# An antibody Fv against a DUF1893 protein from Falseniella ignava

This site on the DUF1893 domain-containing protein of Falseniella ignava mixes exposed leucines with acidic and basic side chains across helices and loops. A binder has to cover the nonpolar patches while offering partners to the charged groups it shields from water. All structures and binding outcomes here are computed, and none has been tested experimentally.

Target sequence: MTLESVIKLLHDEDYALVIEHQEQVYPFEGRGIRPLYEVYRHQKALLNQSLVADKVSGKAHAMLCVAGGAKAVYADLMSADATEIYQSNGIHYEYGQSVPHILNRDRSDLCPIEQLAGDLTPDCVESLCIRIESFFEKIAQNQKGK

Starting Fv: VH: EVKLLESGPGLVQPSQTLSLTCTVSGFSLTFYIDSWVRQPPGKGLEWIAAINDVGSTIYNSALKSRLSINRDTSKSQVFLKMNSLQTEDTAIYFCTRGGAGGAPQYWGPGTMVTVSS VL: DIQMTQSPPSLSASLGDKVTITCQASQDIRGYLAWYQQKPGKAPRQLIRYAELLALGTPSRFSGSGSGRDFSFSISNVASEDIASYYCLQYKNGRTFGAGTKLEIK

Backbone model:
């Protein structure tokens, strides 16, 4: 299995995330970091020595991929922070477009998940997960309260 | 809205220890970094130290041996101690808050500290 | 430590001018640069963060650009309320302010 074939599946089928692990392909639907985050929390072994293709890879995404043991990562959009993390950890990376920062949709601020990664060092994945869980809980509570 | 208010001694003598407190109210940021910034009269801004929402600290390397930054999250307070004060430490001291890993976004009005015999 | 060289130290402009202030970092700071305005007797106010993103309430006549080591800040249509000192701040590794630029109106 090649990274090129994993990327093709991501694009052709419009999946959110595609992981190749031990010659098997696992596609995921969803939005943002949630598909990768759920894999990291509940199916972390799939990331070990994996090929990962996603739409966006920022600092938070890269921290999870490294901690999961990914072998190579592609993203349609990759931040400078992510490339530094992949390079520092010897992980092969490719991208469609490189940007300094991952922004929110109206380009007024950083993407919320990138804000959660903030000043964490790349090895502080437990702290990142706590912040992501808190963020997801707040979104769920706001929807229930209405 | 976030409000920051510094409190300190005003006048201190050389060789003494400065203790400053910043009280933060109206908090809107879940993850943040707090900093102290000083400005000697007629001069520019100098960053001193920072502490983030998980307690990690960073210090201005030129001042580090004299500094300690701490916090009490239950009271929403940030503290700065600076020992071995000299007249060159005379400045307005500002407390600031920004998003985690970010630049200062919210500023207090500052408190004047004069170091004089 | 990262040093910031801000230029010019002072600047005089006429109303309606465009002015530009620069900062150069001693090391690559990517886009971790902010710009501040400070009026006499007041605390600084953030105008720009992440090199080019306007802070809340910053008029659109203010702009920032740059990445790596070289950064620019511009004011279009300078107005009397822009009389202030302006500072850049790097926040990639530690924090370092530039020396500041005092803007005066002729």
């Amino acid at each position: 299995m090649t990274l090129e074939s994993v990327i093709k599946l991501l694009h052709d089928e419009d999946y959110a995330l595609v992981i190749e692990h031990q010659e098997q392909v696992y596609p995921f639907e969803g939005r943002g970091i949630r598909p990768l985050y759920e894999v990291y929390r509940h199916q972390k072994a799939l990331l070990n020595q994996s090929l990962v293709a996603d739409k966006v890879s920022g600092k938070a995404h890269a921290m999870l991929c490294v901690a999961g043991g990914a072998k190579a990562v592609y993203a349609d959009l990759m931040s400078a922070d992510a490339t530094e993390i992949y390079q520092s950890n010897g992980i092969h990376y490719e991208y469609g477009q490189s940007v300094p920062h991952i922004l929110n949709r109206d380009r007024s601020d950083l993407c919320p998940i990138e804000q959660l990664a903030g000043d964490l060092t790349p090895d502080c994945v437990e702290s990142l997960c706590i912040r992501i869980e808190s963020f997801f809980e707040k979104i769920a509570q706001n929807q229930k309260g209405k | 809205e976030v409000k920051l208010l510094e409190s300190g001694p005003g006048l201190v003598q050389p060789s003494q220890t400065l203790s400053l407190t910043c009280t933060v109210s109206g908090f809107s940021l879940t993850f943040y970094i707090d900093s102290w910034v000083r400005q000697p009269p007629g001069k520019g801004l100098e960053w001193i130290a920072a502490i983030n929402d998980v307690g990690s600290t960073i210090y201005n390397s030129a001042l580090k041996s004299r500094l300690s930054i701490n916090r009490d999250t239950s009271k929403s307070q940030v503290f700065l101690k600076m020992n071995s004060l000299q007249t060159e430490d005379t400045a307005i001291y500002f407390c600031t808050r920004g998003g985690a890993g970010g630049a200062p976004q919210y500023w207090g009005p500052g408190t004047m500290v004069t170091v004089s015999s | 430590d990262i040093q910031m060289t801000q230029s010019p130290p002072s600047l005089s402009a006429s109303l309606g001018d465009k002015v530009t202030i620069t900062c150069q970092a001693s090391q690559d700071i990517r886009g971790y640069l902010a710009w501040y305005q400070q009026k006499p007797g007041k605390a600084p106010r953030q105008l720009i963060r992440y090199a080019e993103l306007l802070a809340l309430g910053t008029p659109s006549r203010f702009s920032g650009s740059g990445s790596g080591r070289d950064f620019s800040f511009s004011i279009s249509n300078v107005a009397s309320e822009d009389i202030a000192s302006y500072y850049c701040l790097q926040y990639k590794n530690g924090r370092t302010f530039g020396a500041g630029t005092k803007l005066e109106i002729k």

Numbering is sequential along each chain. Binder residues are labeled heavy-chain or light-chain, and the template is the best design so far.

At the start, the light chain meets target A80, D81 and E84 on a helix, and target H101, S108, D109 and L110 in loops. The heavy chain meets target L116, D119, R131 and K138.

## Trial 1: heavy-chain V54F, light-chain R30I and Y32K

The predicted effect of these substitutions on binding is roughly neutral, and the template stays. Heavy-chain F54 lies against target S127, I130 and R131, where valine only grazes R131. Light-chain I30 gives up arginine's salt bridge to target E84. Light-chain K32 trades tyrosine's hydrogen bond and packing for a salt bridge to target D81, but approaches the like charge of target K59. Gains and losses may cancel.

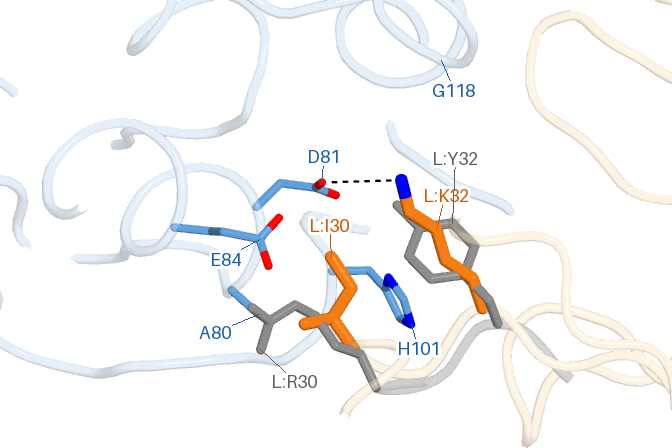
Light-chain R30I and Y32K near target A80, D81, E84 and H101, with old side chains gray, new ones orange and target residues blue. In every panel, a dashed line is a polar contact in that particular model; the text follows the consensus of the predictions, so the two can differ.

## Trial 2: heavy-chain F31W and N52R, light-chain R49L

The interface after these substitutions is predicted to be far less stable, and the variant cannot be placed reliably. In the template, heavy-chain F31 covers target L116 and R131, heavy-chain N52 hydrogen-bonds to target D119, and light-chain R49 engages target S108 and D109. With all three patches altered, no single cause can be assigned.

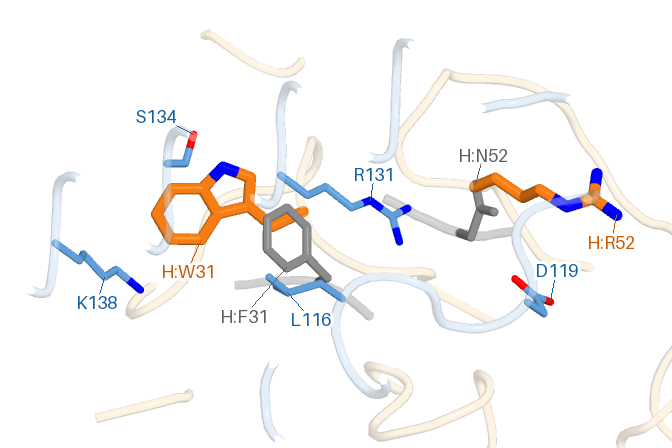
Heavy-chain F31W and N52R with target L116, D119 and R131.

## Trial 3: heavy-chain A100L, light-chain G31P and Y32N

Placed in the template, this set shifts predicted binding sharply for the worse, leaving no dependable structure. Heavy-chain A100 and light-chain G31 originally make only glancing contact, whereas light-chain Y32 hydrogen-bonds to target D81 and rests against target H101. Leucine's bulk, proline's rigidity or asparagine's shorter reach could each be responsible.

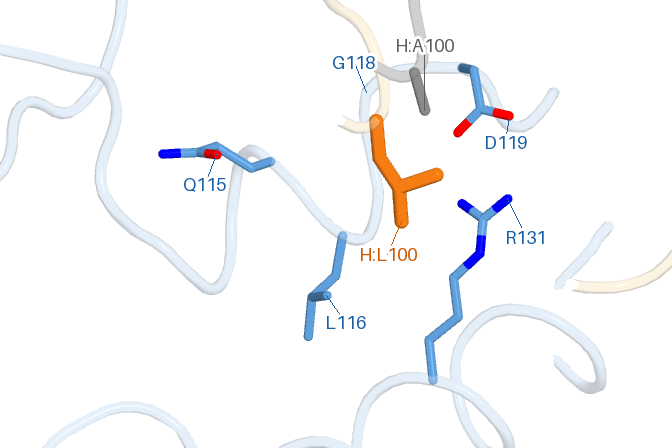
Heavy-chain A100L with target Q115, G118, D119 and R131.

## Trial 4: heavy-chain A100I

Heavy-chain A100I alone is expected to make a much worse binder. The alanine skims target Q115, G118, D119 and R131, and with isoleucine the modeled complex becomes uncertain. A lightly touching residue may have little room to grow, which would also fit the leucine result.

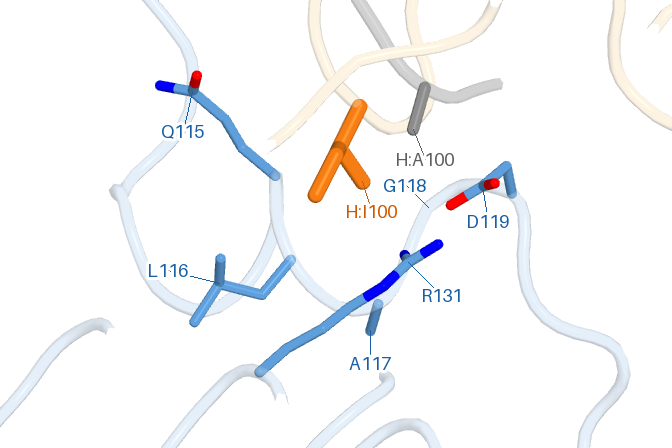
Heavy-chain A100I with target Q115 through D119 and R131.

## Trial 5: light-chain Y32F

Prediction places light-chain Y32F far below the template, with no trustworthy binding geometry. Phenylalanine keeps the ring that lies against target D81 and H101 but lacks the hydroxyl. The hydrogen bond to target D81 therefore seems important, perhaps because covering a carboxylate without giving it a partner is costly.

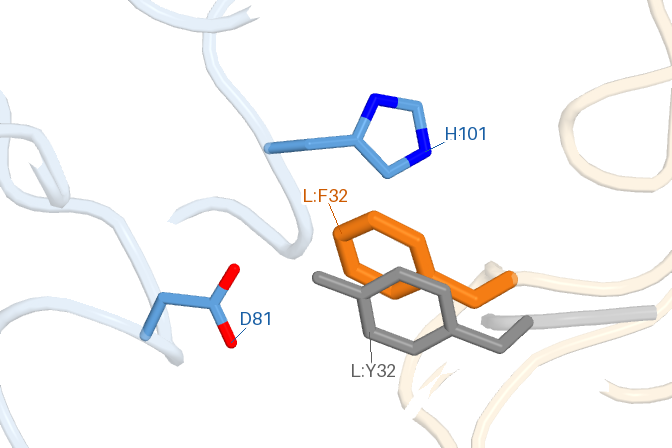
Light-chain Y32F with target D81 and H101.

## Trial 6: heavy-chain F31Y, light-chain Y32K

This pair neither helps nor hurts modeled binding appreciably, so it is not kept. Heavy-chain Y31 covers target L116 and R131 as phenylalanine does, and light-chain K32 again forms a salt bridge with target D81. Elsewhere, light-chain L53 gains packing with target L103, while heavy-chain N52 loses its packing with target D119. The contrast with Y32F suggests that light-chain position 32 needs a polar group reaching D81 more than it needs a ring.

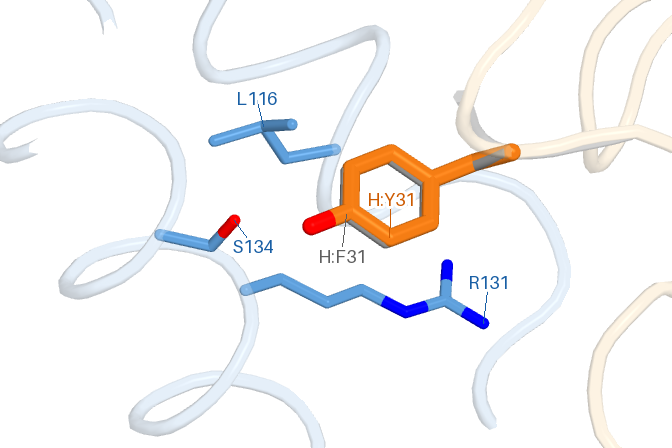
Heavy-chain F31Y with target L116, R131 and S134.

## Trial 7: heavy-chain I33N and G101K

The computed effect of these substitutions is strongly detrimental, and the new contacts cannot be read with confidence. Both original residues brush target D119, and the glycine also brushes target G118. Asparagine and lysine could in principle partner an aspartate, but evidently not in this combination.

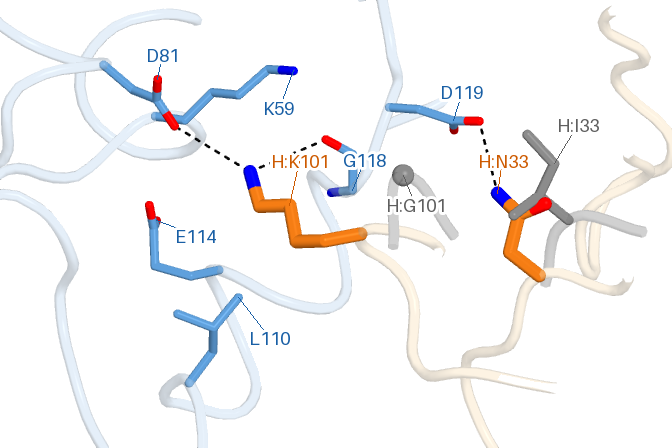
Heavy-chain G101K and I33N with target K59, E114, G118 and D119.

## Trial 8: heavy-chain G101K

With heavy-chain G101K alone, the predicted interface is again far less stable and poorly defined. Lysine is thus sufficient for a loss like the previous one. Beside target G118 and D119, glycine may supply a close fit or a loop conformation that a complementary charge cannot replace.

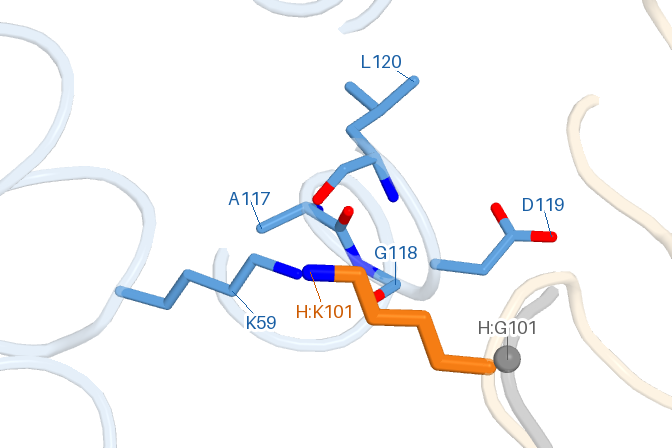
Heavy-chain G101K overlaid on the template's pose, with target K59, G118 and D119.

## Trial 9: light-chain Y50V

Introducing light-chain Y50V shifts modeled binding very unfavorably, and no reliable complex emerges. Tyrosine spans target H101 and L110, and the short, branched valine probably cannot cover that surface.

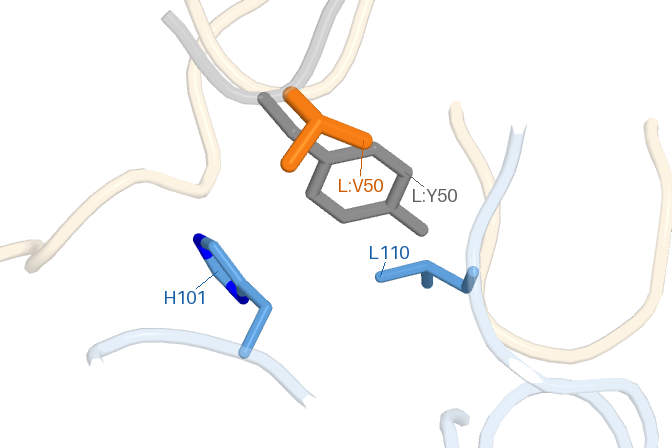
Light-chain Y50V with target H101 and L110.

## Trial 10: light-chain R30H

Light-chain R30H is predicted to make a much better binder and becomes the template. Histidine keeps arginine's packing against target A80 and E84. It gives up the E84 salt bridge but adds a hydrogen bond to target D81 and a backbone hydrogen bond with target H101. These short-range bonds may be worth more than a salt bridge made by a long, flexible side chain.

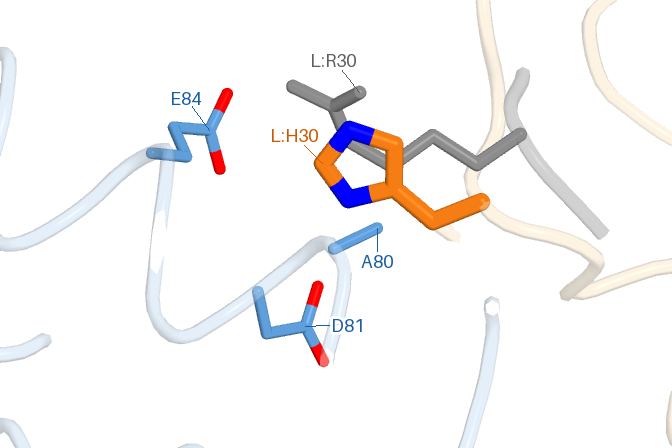
Light-chain R30H with target A80, D81 and E84.

## Trial 11: heavy-chain F31Y, light-chain R49D and L53Y

The computed ranking puts this set far below the new template, without a credible bound arrangement. Light-chain R49 hydrogen-bonds to the backbone of target S108 and pairs with target D109, which an aspartate would probably repel. Heavy-chain F31Y appears tolerated in trial 6, but the added bulk of light-chain Y53 near D109 is another possible cause.

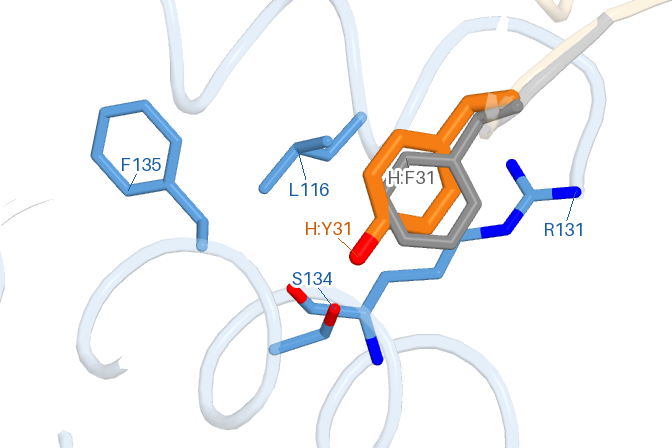
Heavy-chain F31Y overlaid on the template's pose, with target L116, R131, S134 and F135.

## Trial 12: heavy-chain N52L, light-chain R49S

These substitutions greatly hurt predicted binding. Heavy-chain L52 cannot make asparagine's hydrogen bond to target D119, and light-chain S49 loses arginine's hold on target S108 and D109. The Fv shifts, and light-chain H30 loses its backbone hydrogen bond with target H101. Removing polar anchors from both chains plausibly explains the result, though their shares are unknown.

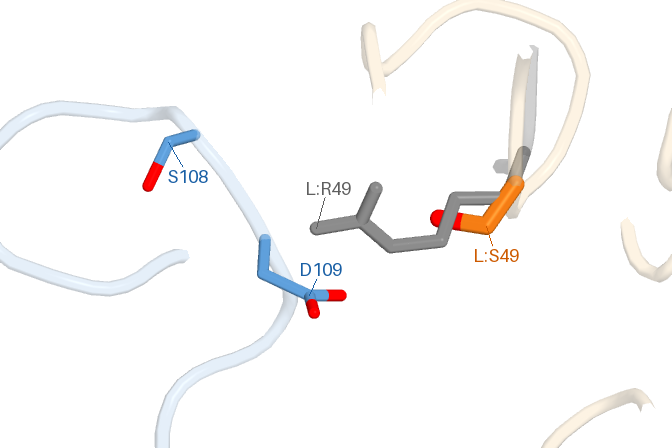
Light-chain R49S with target S108 and D109.

## Trial 13: heavy-chain V54Q, light-chain R49H

The predicted effect of this pair is favorable, and both enter the template. Light-chain H49 keeps the hydrogen bond to the target S108 backbone and replaces the D109 salt bridge with packing. Heavy-chain Q54 lightly touches target L120 and S127 as well as R131. Light-chain L53 gains contact with target L103, while light-chain H30 settles against target D81 but loses its backbone bond with target H101. Neither substitution is isolated, but the salt bridge appears dispensable.

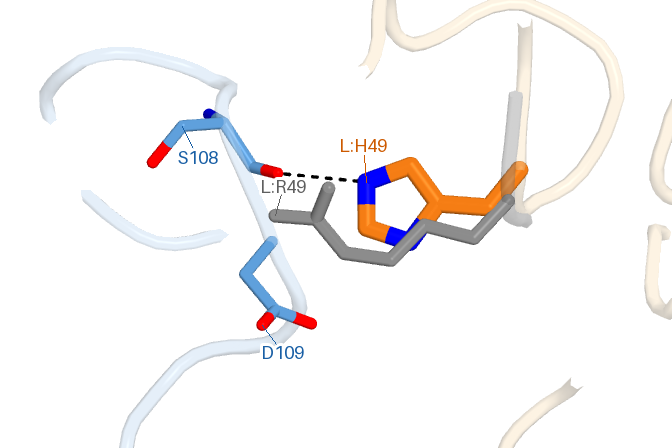
Light-chain R49H with target S108 and D109.

## Trial 14: heavy-chain F31W, light-chain Y50N and L53I

The modeled interface after these substitutions is far less stable. Heavy-chain W31 adds target S134 and F135 to phenylalanine's contacts, light-chain N50 still meets target H101 and L110, and light-chain S67 gains target P100. However, light-chain I53 trades target L103 and R107 for S108, and light-chain H49 loses its hydrogen bond to S108. That loss or the missing tyrosine ring may outweigh the added contacts.

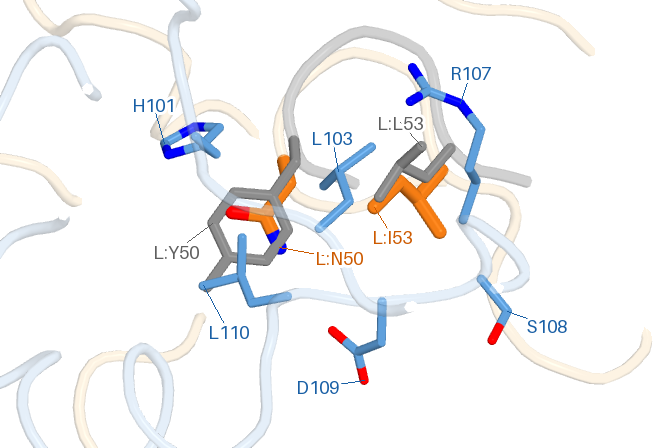
Light-chain L53I and Y50N with target H101, L103 and R107 through L110.

## Trial 15: heavy-chain G99P, light-chain L53A and Y91F

Placed in the template, these substitutions shift predicted binding favorably, and all are kept. Light-chain A53 sits against target S108, where leucine meets target L103, R107 and D109. Light-chain E52 and S67 gain packing with target L103 and P100 respectively, and light-chain Y32 gains a backbone hydrogen bond with target H101. The smaller alanine may let its neighbors approach. Heavy-chain position 99 and light-chain position 91 make no persistent target contact before or after, so contacts cannot explain any part they play.

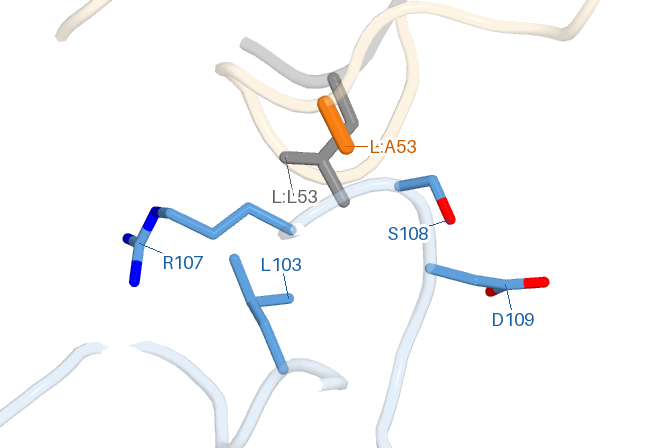
Light-chain L53A with target L103, R107, S108 and D109.

## The resulting design

The best design carries heavy-chain V54Q and G99P with light-chain R30H, R49H, L53A and Y91F. It is predicted to bind far better than the start, with a confidently modeled interface.

Final Fv: VH: EVKLLESGPGLVQPSQTLSLTCTVSGFSLTFYIDSWVRQPPGKGLEWIAAINDQGSTIYNSALKSRLSINRDTSKSQVFLKMNSLQTEDTAIYFCTRGPAGGAPQYWGPGTMVTVSS VL: DIQMTQSPPSLSASLGDKVTITCQASQDIHGYLAWYQQKPGKAPRQLIHYAEALALGTPSRFSGSGSGRDFSFSISNVASEDIASYYCLQFKNGRTFGAGTKLEIK

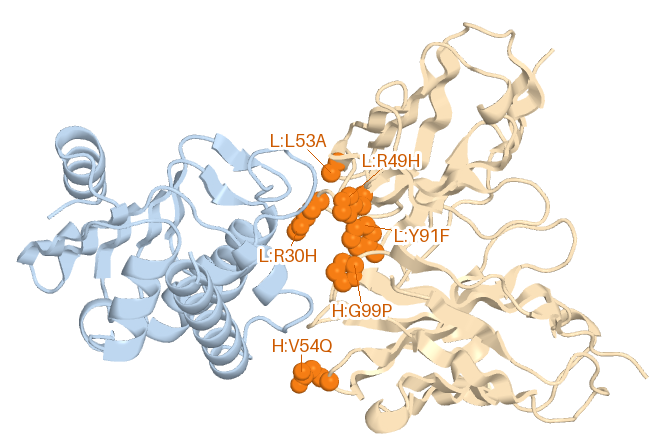
The final complex, with the target pale blue, the binder pale orange and side chains that differ from the start as orange spheres.

## What this target wants

The predictions favor polar partners around target D81: histidine at light-chain position 30, the only gain traced to one substitution, and tyrosine at light-chain position 32, where lysine also seems tolerated. Along the target loop, they favor a light-chain position 49 donor that reaches the S108 backbone, and light-chain Y50 over H101 and L110. Alanine suits light-chain position 53, at least alongside its companion substitutions. In the final model, light-chain E52 and K92 add salt bridges to target R107 and E84 respectively.

On the heavy chain, the predictions favor phenylalanine or tyrosine at position 31 over target L116 and R131, with heavy-chain N52 bonded to target D119. They argue against enlarging heavy-chain A100 or G101, removing the hydroxyl of light-chain Y32, or shrinking light-chain Y50. Tryptophan at heavy-chain position 31, replacements for heavy-chain N52, and leucine, aspartate or serine at light-chain position 49 also look unfavorable, though that evidence comes only from combined substitutions.